The target is a flavodoxin-like domain-containing protein from Bacteroidota.

Target sequence: MKTAIIYSSKHGCTEKCSQTLANELSTNTSVINLDITDSIQFENYDTIILGGSIHAGMLNRSMKKFISKNLKEISEKKVGLFLCCMEEGEKAQEQFNNAFPEEIRNMAKVKGLFGGEFNFDRMNFIEKAIIKKIANIENNLSKINYKNISQFANEINQ

Starting minibinder, 88 residues: SIEKMLEGSKEPVILVLNVFPGYLSEDKEIVKKSLERFKKLLEEALEENSPKLSEEEREAFRKMVEYWKKVASEEYEERLKFIEEKEQ

Computed backbone of the complex, before any changes:
Amino acid sequence: MKTAIIYSSKHGCTEKCSQTLANELSTNTSVINLDITDSIQFENYDTIILGGSIHAGMLNRSMKKFISKNLKEISEKKVGLFLCCMEEGEKAQEQFNNAFPEEIRNMAKVKGLFGGEFNFDRMNFIEKAIIKKIANIENNLSKINYKNISQFANEINQ
Amino acid sequence: SIEKMLEGSKEPVILVLNVFPGYLSEDKEIVKKSLERFKKLLEEALEENSPKLSEEEREAFRKMVEYWKKVASEEYEERLKFIEEKEQ
């Protein structure tokens, strides 16, 4: 029994959440970044977990493209879906529903909202100055919902 | 290179947009006004920081502002397209 957690992110919340989730899964788990490779050997996995983030109210482009190209192969597996976003409550659920196509949402066995974060550690001084002006944010802010990650993992492990 | 640094900057733009007033509105006119305000604030950031910067730093800042405007414009176009498709 093998699990793949597939995400697309450059040093973002989705990567952190993918690693955190993997540490709580009981099965042999591969964590795959689509920005590095999009060639997945689906025959190696019986569980596929897709992690996304929001771009313009939609799923990030790399994950959207991956789902559209591989829907048949994904549909033959046990599917989990998670979303990283800064919104909470009903708005986060709306973003989830808008991000993942209805077909894959309907087949998914486990769904999760893992929260989000602002992380300035890899930003240059120009980016920080712009963010301070536009959003009045100067310090790292994490809204990662670790309880939701653990609940998701428990459901996958069953 | 500066182009490579700018490629790595897209994540900060998207993170800020997701908390920026009006970006995720379902009202197309609010979204359009939100983009114009976002671009105005970018120019204000450049002006307010310019006196503290060397000539080289000011040029780098201006290039970053133009990059942020480009990325934001693309994200807002996708947002408006999503709203239009949802209304169908």

All structures and binding changes here are computed predictions, not measurements.

Does p.Leu24Arg + p.Phe61Val undermine what the starting design does well against the target? Yes, predicted binding is far worse, and the starting design remains the incumbent. Binder Phe61, in helix 3, rests against target Ile126, Ala129 and Ile130, while loop residue Leu24 only grazes target Gly57 and Gln95. The mutant has no reliable placement on the target. Valine may be too small to cover that nonpolar patch, though the new arginine could share the blame.

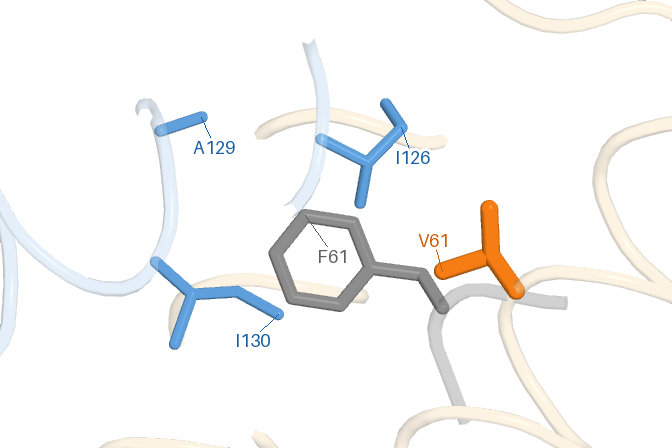
Binder change p.Phe61Val beside target Ile126, Ala129 and Ile130, with the old side chain gray, the new one orange and target residues blue. The close-ups each come from a single predicted structure, whose polar contacts are dashed; the text follows the consensus of the predictions, so the two can differ.

Does p.Ile14Leu + p.Glu87Arg make the binder bind better? Yes, predicted binding goes up, and this mutant becomes the incumbent. In binder helix 1, Ile14 lies against target His55. Leu14 keeps that contact, adds target Ala56 and forms a backbone-to-backbone hydrogen bond with it. Moving the side-chain branch outward may let the backbones settle closer. Binder position 87 has no lasting target contact either way, but the changes are not tested separately.

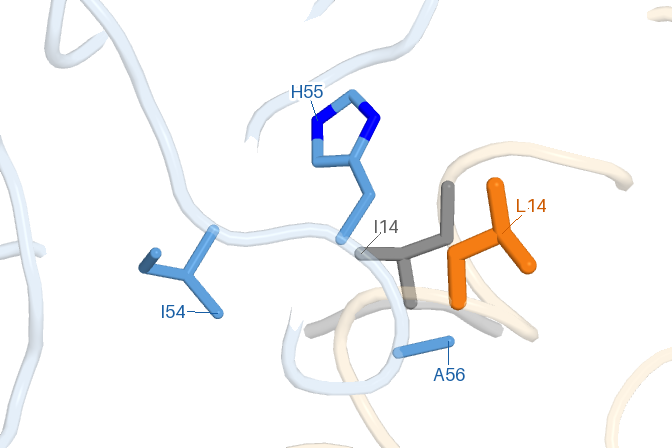
Binder change p.Ile14Leu beside target Ile54, His55 and Ala56.

How would p.Leu15Ala change engagement with the target? It is predicted to weaken engagement, so the incumbent stays. Binder Leu15, in helix 1, brushes target His11, Ile54, His55 and Phe118. Alanine sits against Phe118 alone, and neighboring binder Leu14 loses its packing on His55. Leucine's bulk may help seat this stretch of helix even through light contacts.

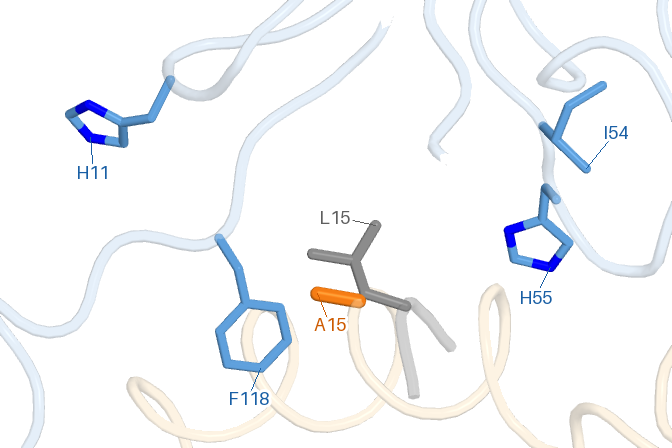
Binder change p.Leu15Ala among target His11, Ile54, His55 and Phe118.

Would p.Ala45Gly + p.Asn49Glu disrupt binding? Yes, predicted binding falls sharply, and the mutant is dropped. In binder helix 2, Ala45 fits against target Ile130 and Lys133, which glycine hardly reaches, and binder Leu42 also loses Ile130. Glu49 meets target Ala129 more fully than asparagine does. Glycine removes a methyl group and tends to loosen helices, a plausible cause, although the glutamate may also contribute.

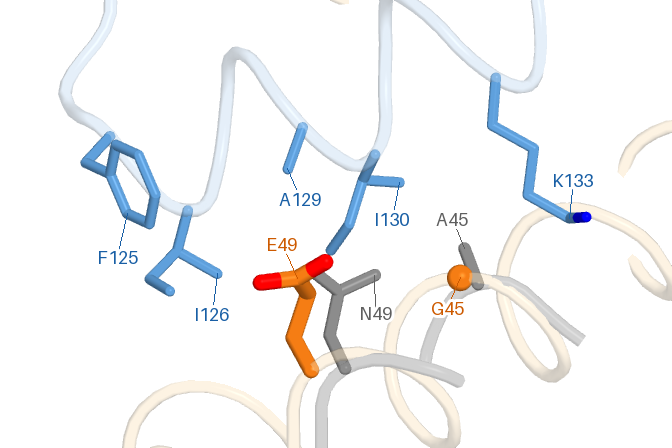
Binder changes p.Ala45Gly + p.Asn49Glu near target Ala129, Ile130 and Lys133.

How would p.Glu11Asp affect the interaction? It is expected to weaken it, so the binder keeps Glu11. This helix 1 residue hydrogen-bonds to the backbone of target Lys10 and to target His11 and His55, and lies against those residues as well. Aspartate merely skims His11. Since the charge is the same, the likely problem is reach: aspartate is a methylene group shorter.

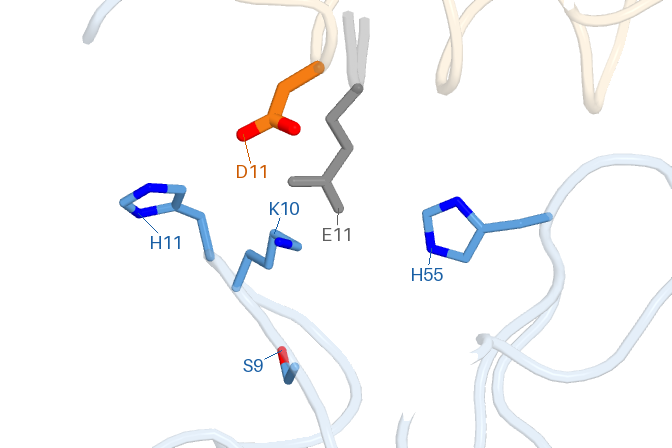
Binder change p.Glu11Asp beside target Lys10, His11 and His55.

Does p.Leu15Lys strengthen the binder's hold? No, modelled binding gets weaker, and Leu15 stays. Like alanine, lysine trades leucine's light contacts with target His11, Ile54 and His55 for closer packing on target Phe118. A short side chain and a long charged one both fare worse, which suggests that leucine's branched, nonpolar shape suits the site.

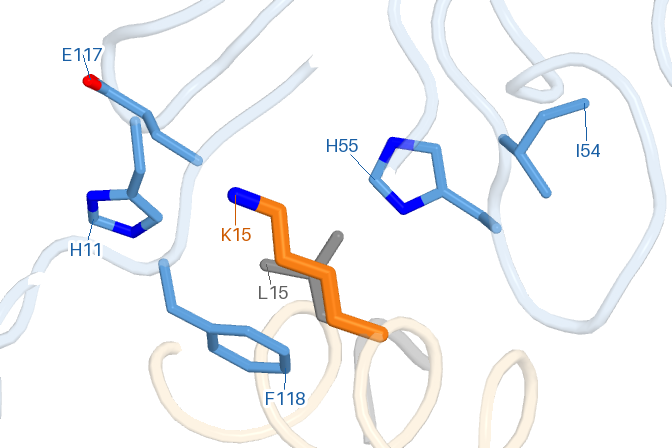
Binder change p.Leu15Lys among target His11, Ile54, His55, Glu117 and Phe118.

Does p.Val19Ile + p.Glu57Leu undermine the incumbent's fit? No, the prediction has it building on that fit, and both changes are carried forward. Binder Val19, in helix 1, makes no consistent target contact, whereas the longer isoleucine reaches the nonpolar side chains of target Met86 and Phe118. In helix 3, binder position 57 meets target Phe125 before and after, but leucine offers the ring an uncharged surface. Either change could account for the gain.

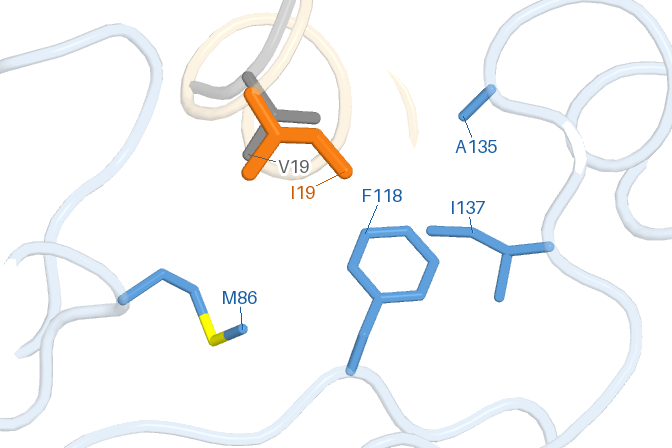
Binder change p.Val19Ile near target Met86, Phe118, Ala135 and Ile137.

Does p.Pro12Gln + p.Glu78Leu make for better binding? No, the mutant is predicted to bind worse and is set aside. Binder Pro12, in helix 1, nestles against target His11 and Met123, and glutamine keeps only Met123. Nearby, binder Ser9 loses its hydrogen bond to target Glu127, and binder Glu11 loses its bond to the target His11 backbone. Binder position 78, in helix 3, has no stable target contact in either form. The visible losses cluster in helix 1, but this pair cannot show which change is responsible.

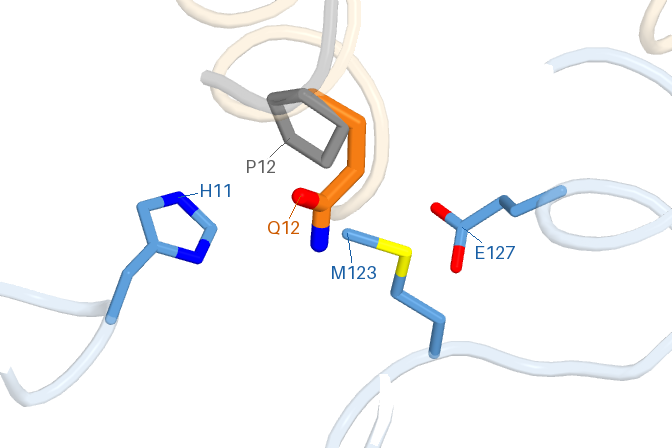
Binder change p.Pro12Gln beside target His11, Met123 and Glu127.

How would p.Leu15Met + p.Phe20Gln alter engagement? Computed engagement weakens, and neither change is kept. Binder Leu15 now leans on target His11 and His55, while methionine contacts target Phe118 and Met123 instead, and binder Glu11 loses its packing on those histidines. In the following binder loop, Phe20 covers target Ile134, which polar glutamine scarcely meets. Either loss could matter, and the result agrees with the earlier preference for leucine.

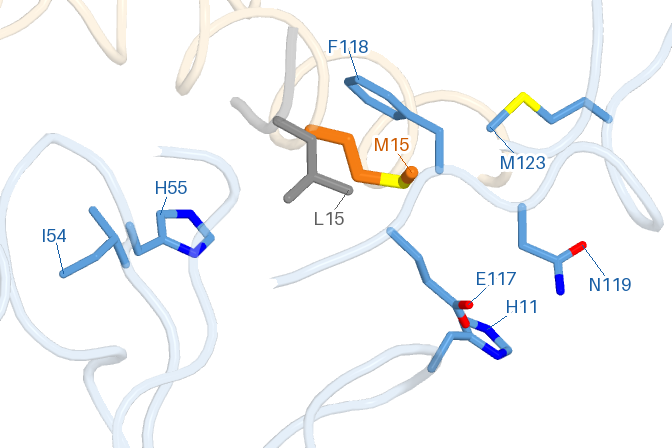
Binder change p.Leu15Met among target His11, His55, Phe118 and Met123.

Would p.Phe38Leu + p.Trp68Ala disrupt binding? Yes, binding is predicted to suffer, and the incumbent stands. Binder Trp68, in helix 3, spans target Ile130, Ile131 and Ile134, and alanine reaches none of them. Binder Leu42 and Ala45 also come away from Ile130. In helix 2, Leu38 retains phenylalanine's contact with Ile134. Losing the broad tryptophan ring is the more evident explanation, though it is not isolated.

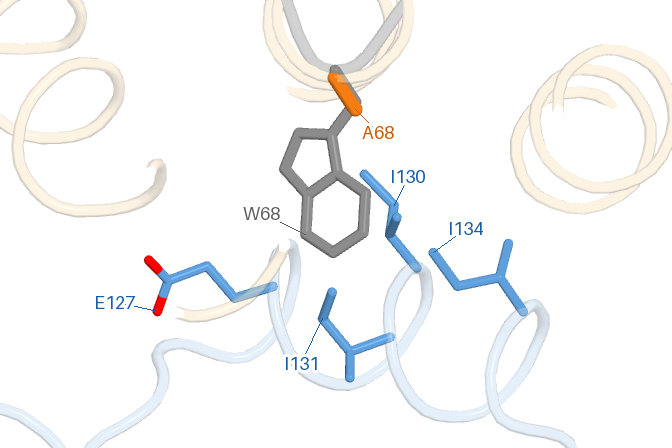
Binder change p.Trp68Ala near target Glu127, Ile130, Ile131 and Ile134.

How would p.Glu78Leu alone change the interaction? It is predicted to weaken it, so Glu78 is retained. The binder's glutamate has no persistent target partner, and leucine only grazes target Ala56. Elsewhere, binder Glu75 and Arg79 gain hydrogen bonds to target His55 and Ala56, respectively, but binder Glu11 loses contacts with target His11 and His55. The cost may be indirect, since the contacts at position 78 do not explain it.

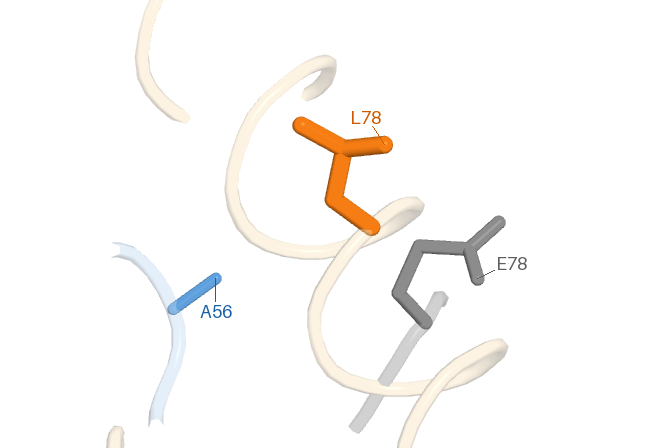
Binder change p.Glu78Leu near target Ala56.

Does p.Pro12Gln alone strengthen the hold on the target? No, predicted binding gets weaker, and Pro12 stays. Glutamine again keeps target Met123 but loses target His11, and binder Glu11 gives up a hydrogen bond to that histidine. Proline's compact, rigid ring may help position its neighbor. Each half of p.Pro12Gln + p.Glu78Leu is thus unfavorable by itself.

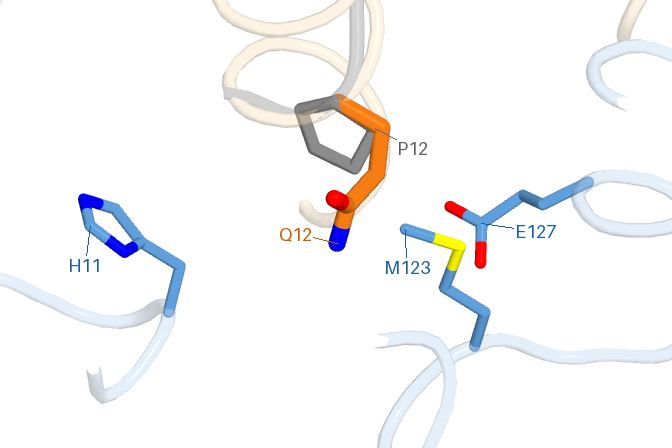
Binder change p.Pro12Gln, made alone, beside target His11, Met123 and Glu127.

Does p.Ser34Ala undermine what the incumbent does well? No, it improves predicted binding and gives a new incumbent. Neither serine nor alanine at this site in binder helix 2 makes steady contact with the target. Binder Glu11 gains a hydrogen bond to target His55, but other contacts disappear, including binder Tyr23's bond to the target Ala56 backbone. The contacts offer no clear explanation; alanine's greater helix propensity may steady the binder's fold.

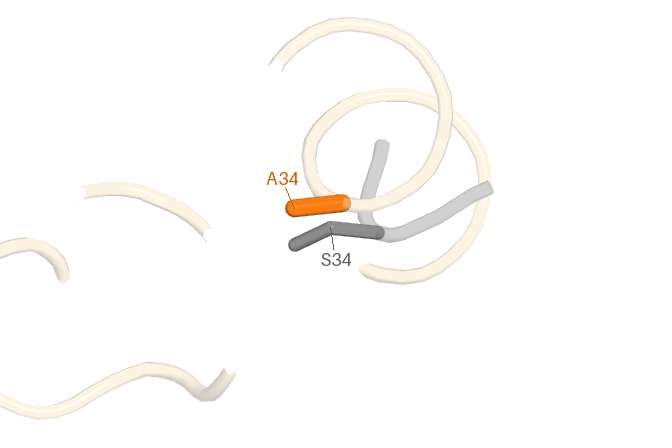
Binder change p.Ser34Ala, with no target residue close enough to be drawn.

Does p.Phe38Leu + p.Lys86Ser make the binder bind better? No, predicted binding is far worse, and the mutant is discarded. Binder Phe38 rests on target Ile134, and binder Lys86, in helix 3, lightly touches target Asn98. No dependable bound structure emerges for the mutant. Leu38 still reaches Ile134 in the earlier p.Phe38Leu + p.Trp68Ala mutant, so the collapse cannot simply be assigned to it.

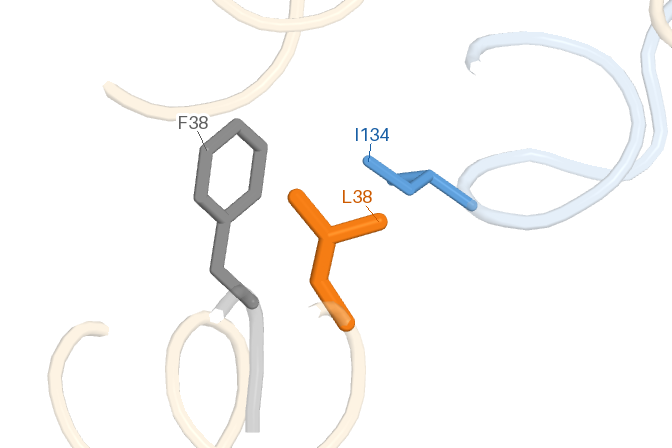
Binder change p.Phe38Leu beside target Ile134, with the mutant laid onto the earlier design's pose.

How would p.Glu78His change engagement? It leaves predicted engagement about the same, and the incumbent keeps its place. Binder Glu78 now lies against target Met58, while histidine just brushes target Arg61. Binder Leu24 gains contact with target Ala56, and binder Lys10 no longer sits close to the like-charged Arg61. Together with the leucine result, this suggests that position 78 prefers a polar side chain but need not be acidic.

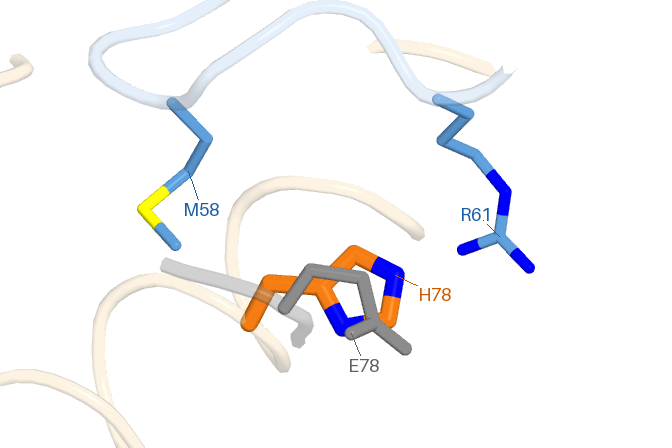
Binder change p.Glu78His near target Met58 and Arg61.

Would p.Leu53Phe + p.Ala60Phe disrupt binding? Yes, predicted binding is severely disrupted, and both changes are rejected. Binder Leu53, in a loop, contacts target Phe125, and Ala60, in helix 3, sits at the fringe of target Ile126. The mutant cannot be placed with confidence, so its contacts are unknown. The added rings may crowd this edge of the interface or the binder's own fold.

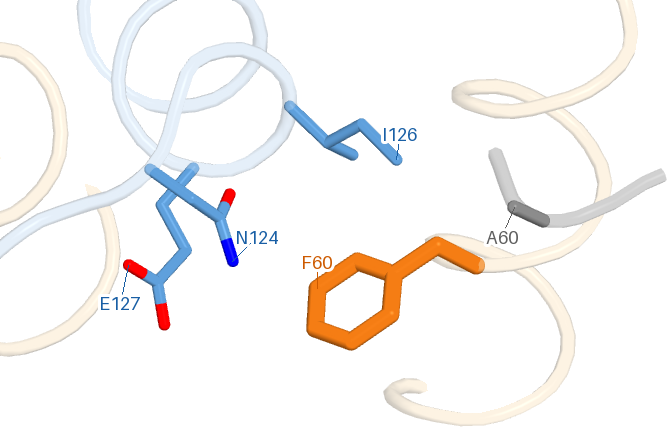
Binder change p.Ala60Phe near target Asn124, Ile126 and Glu127, with the mutant laid onto the earlier design's pose.

How would p.Pro12Glu affect the interaction? It is expected to weaken it greatly, so proline remains. Binder Pro12 fits against target His11 and Met123, but the glutamate mutant yields no trustworthy complex. Both glutamine and glutamate give up proline's ring. Glutamate's larger penalty may come from placing a negative charge near target Glu127.

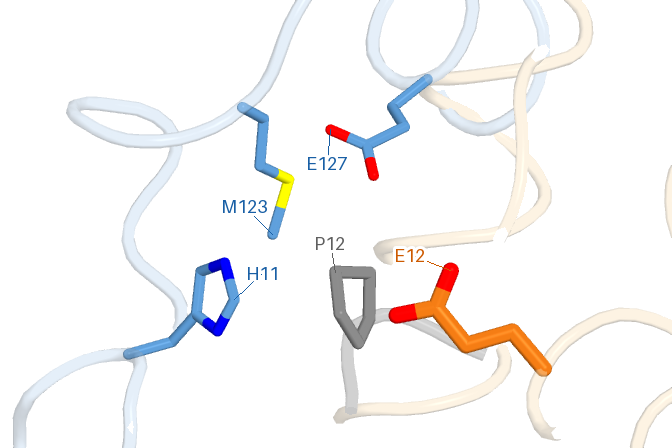
Binder change p.Pro12Glu near target His11, Met123 and Glu127, with the mutant laid onto the earlier design's pose.

Does p.Ile19Thr + p.Glu44Asp strengthen the binder's hold? No, computed binding gets weaker, and the incumbent is unchanged. Smaller, polar threonine loses binder Ile19's contacts with target Met86 and Phe118. In binder helix 2, Asp44 still touches target Lys133 but lacks the salt bridge that Glu44 makes. Both side chains appear too short, though their separate costs are unknown.

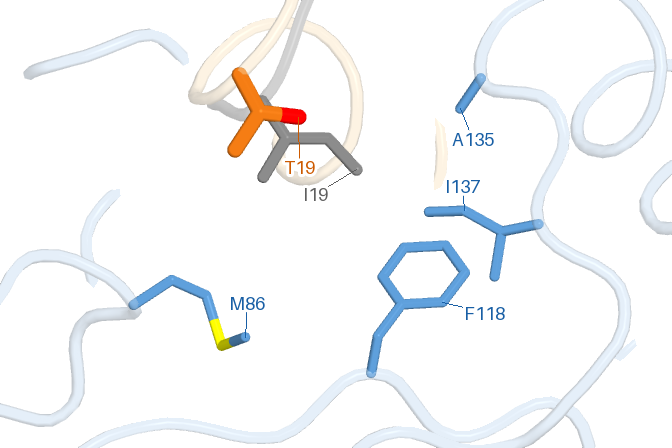
Binder change p.Ile19Thr near target Met86, Phe118, Ala135 and Ile137.

The best design overall carries p.Ile14Leu + p.Val19Ile + p.Ser34Ala + p.Glu57Leu + p.Glu87Arg. It has a confidently modelled interface and is predicted to bind far better than the starting design.

Final sequence: SIEKMLEGSKEPVLLVLNIFPGYLSEDKEIVKKALERFKKLLEEALEENSPKLSEELREAFRKMVEYWKKVASEEYEERLKFIEEKRQ

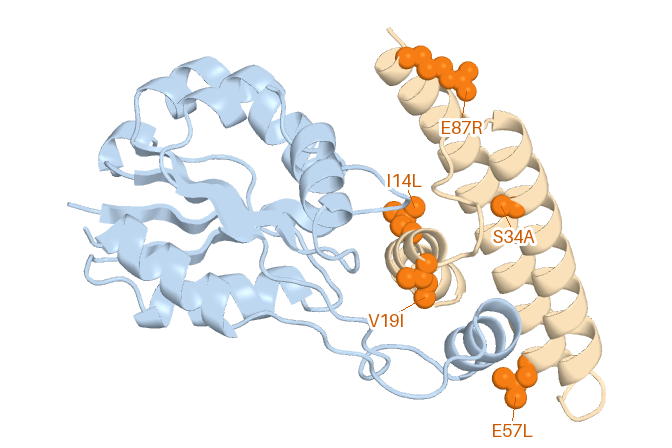
The whole final complex, with the target pale blue, the binder pale orange and side chains that differ from the start as orange spheres.

What does this target want from a binder? The predictions favor broad nonpolar cover of the target helix bearing Ile126, Ile130, Ile131 and Ile134. Binder Phe20, Phe38, Phe61 and Trp68 supply aromatic surface, supported by Leu41, Leu42 and a small Ala45, while Glu44 and Glu48 form salt bridges with target Lys133. Much of this evidence comes from paired changes, so individual contributions remain uncertain.

Along the target's loops, the predictions favor a full-length glutamate at binder position 11 to hydrogen-bond with target His11 and His55, followed by proline at 12 and leucines at 14 and 15. Binder Asn18 bonds to the backbone of target Ile54, Ala56 and Gly57, and Ile19 reaches target Met86 and Phe118. Alanine at binder position 34 and a polar residue at 78 are also preferred. The computed results argue against shortening side chains that just reach their partners, replacing binder Pro12 with glutamine or especially glutamate, stripping nonpolar cover from the target's isoleucines, and putting phenylalanine at both binder positions 53 and 60.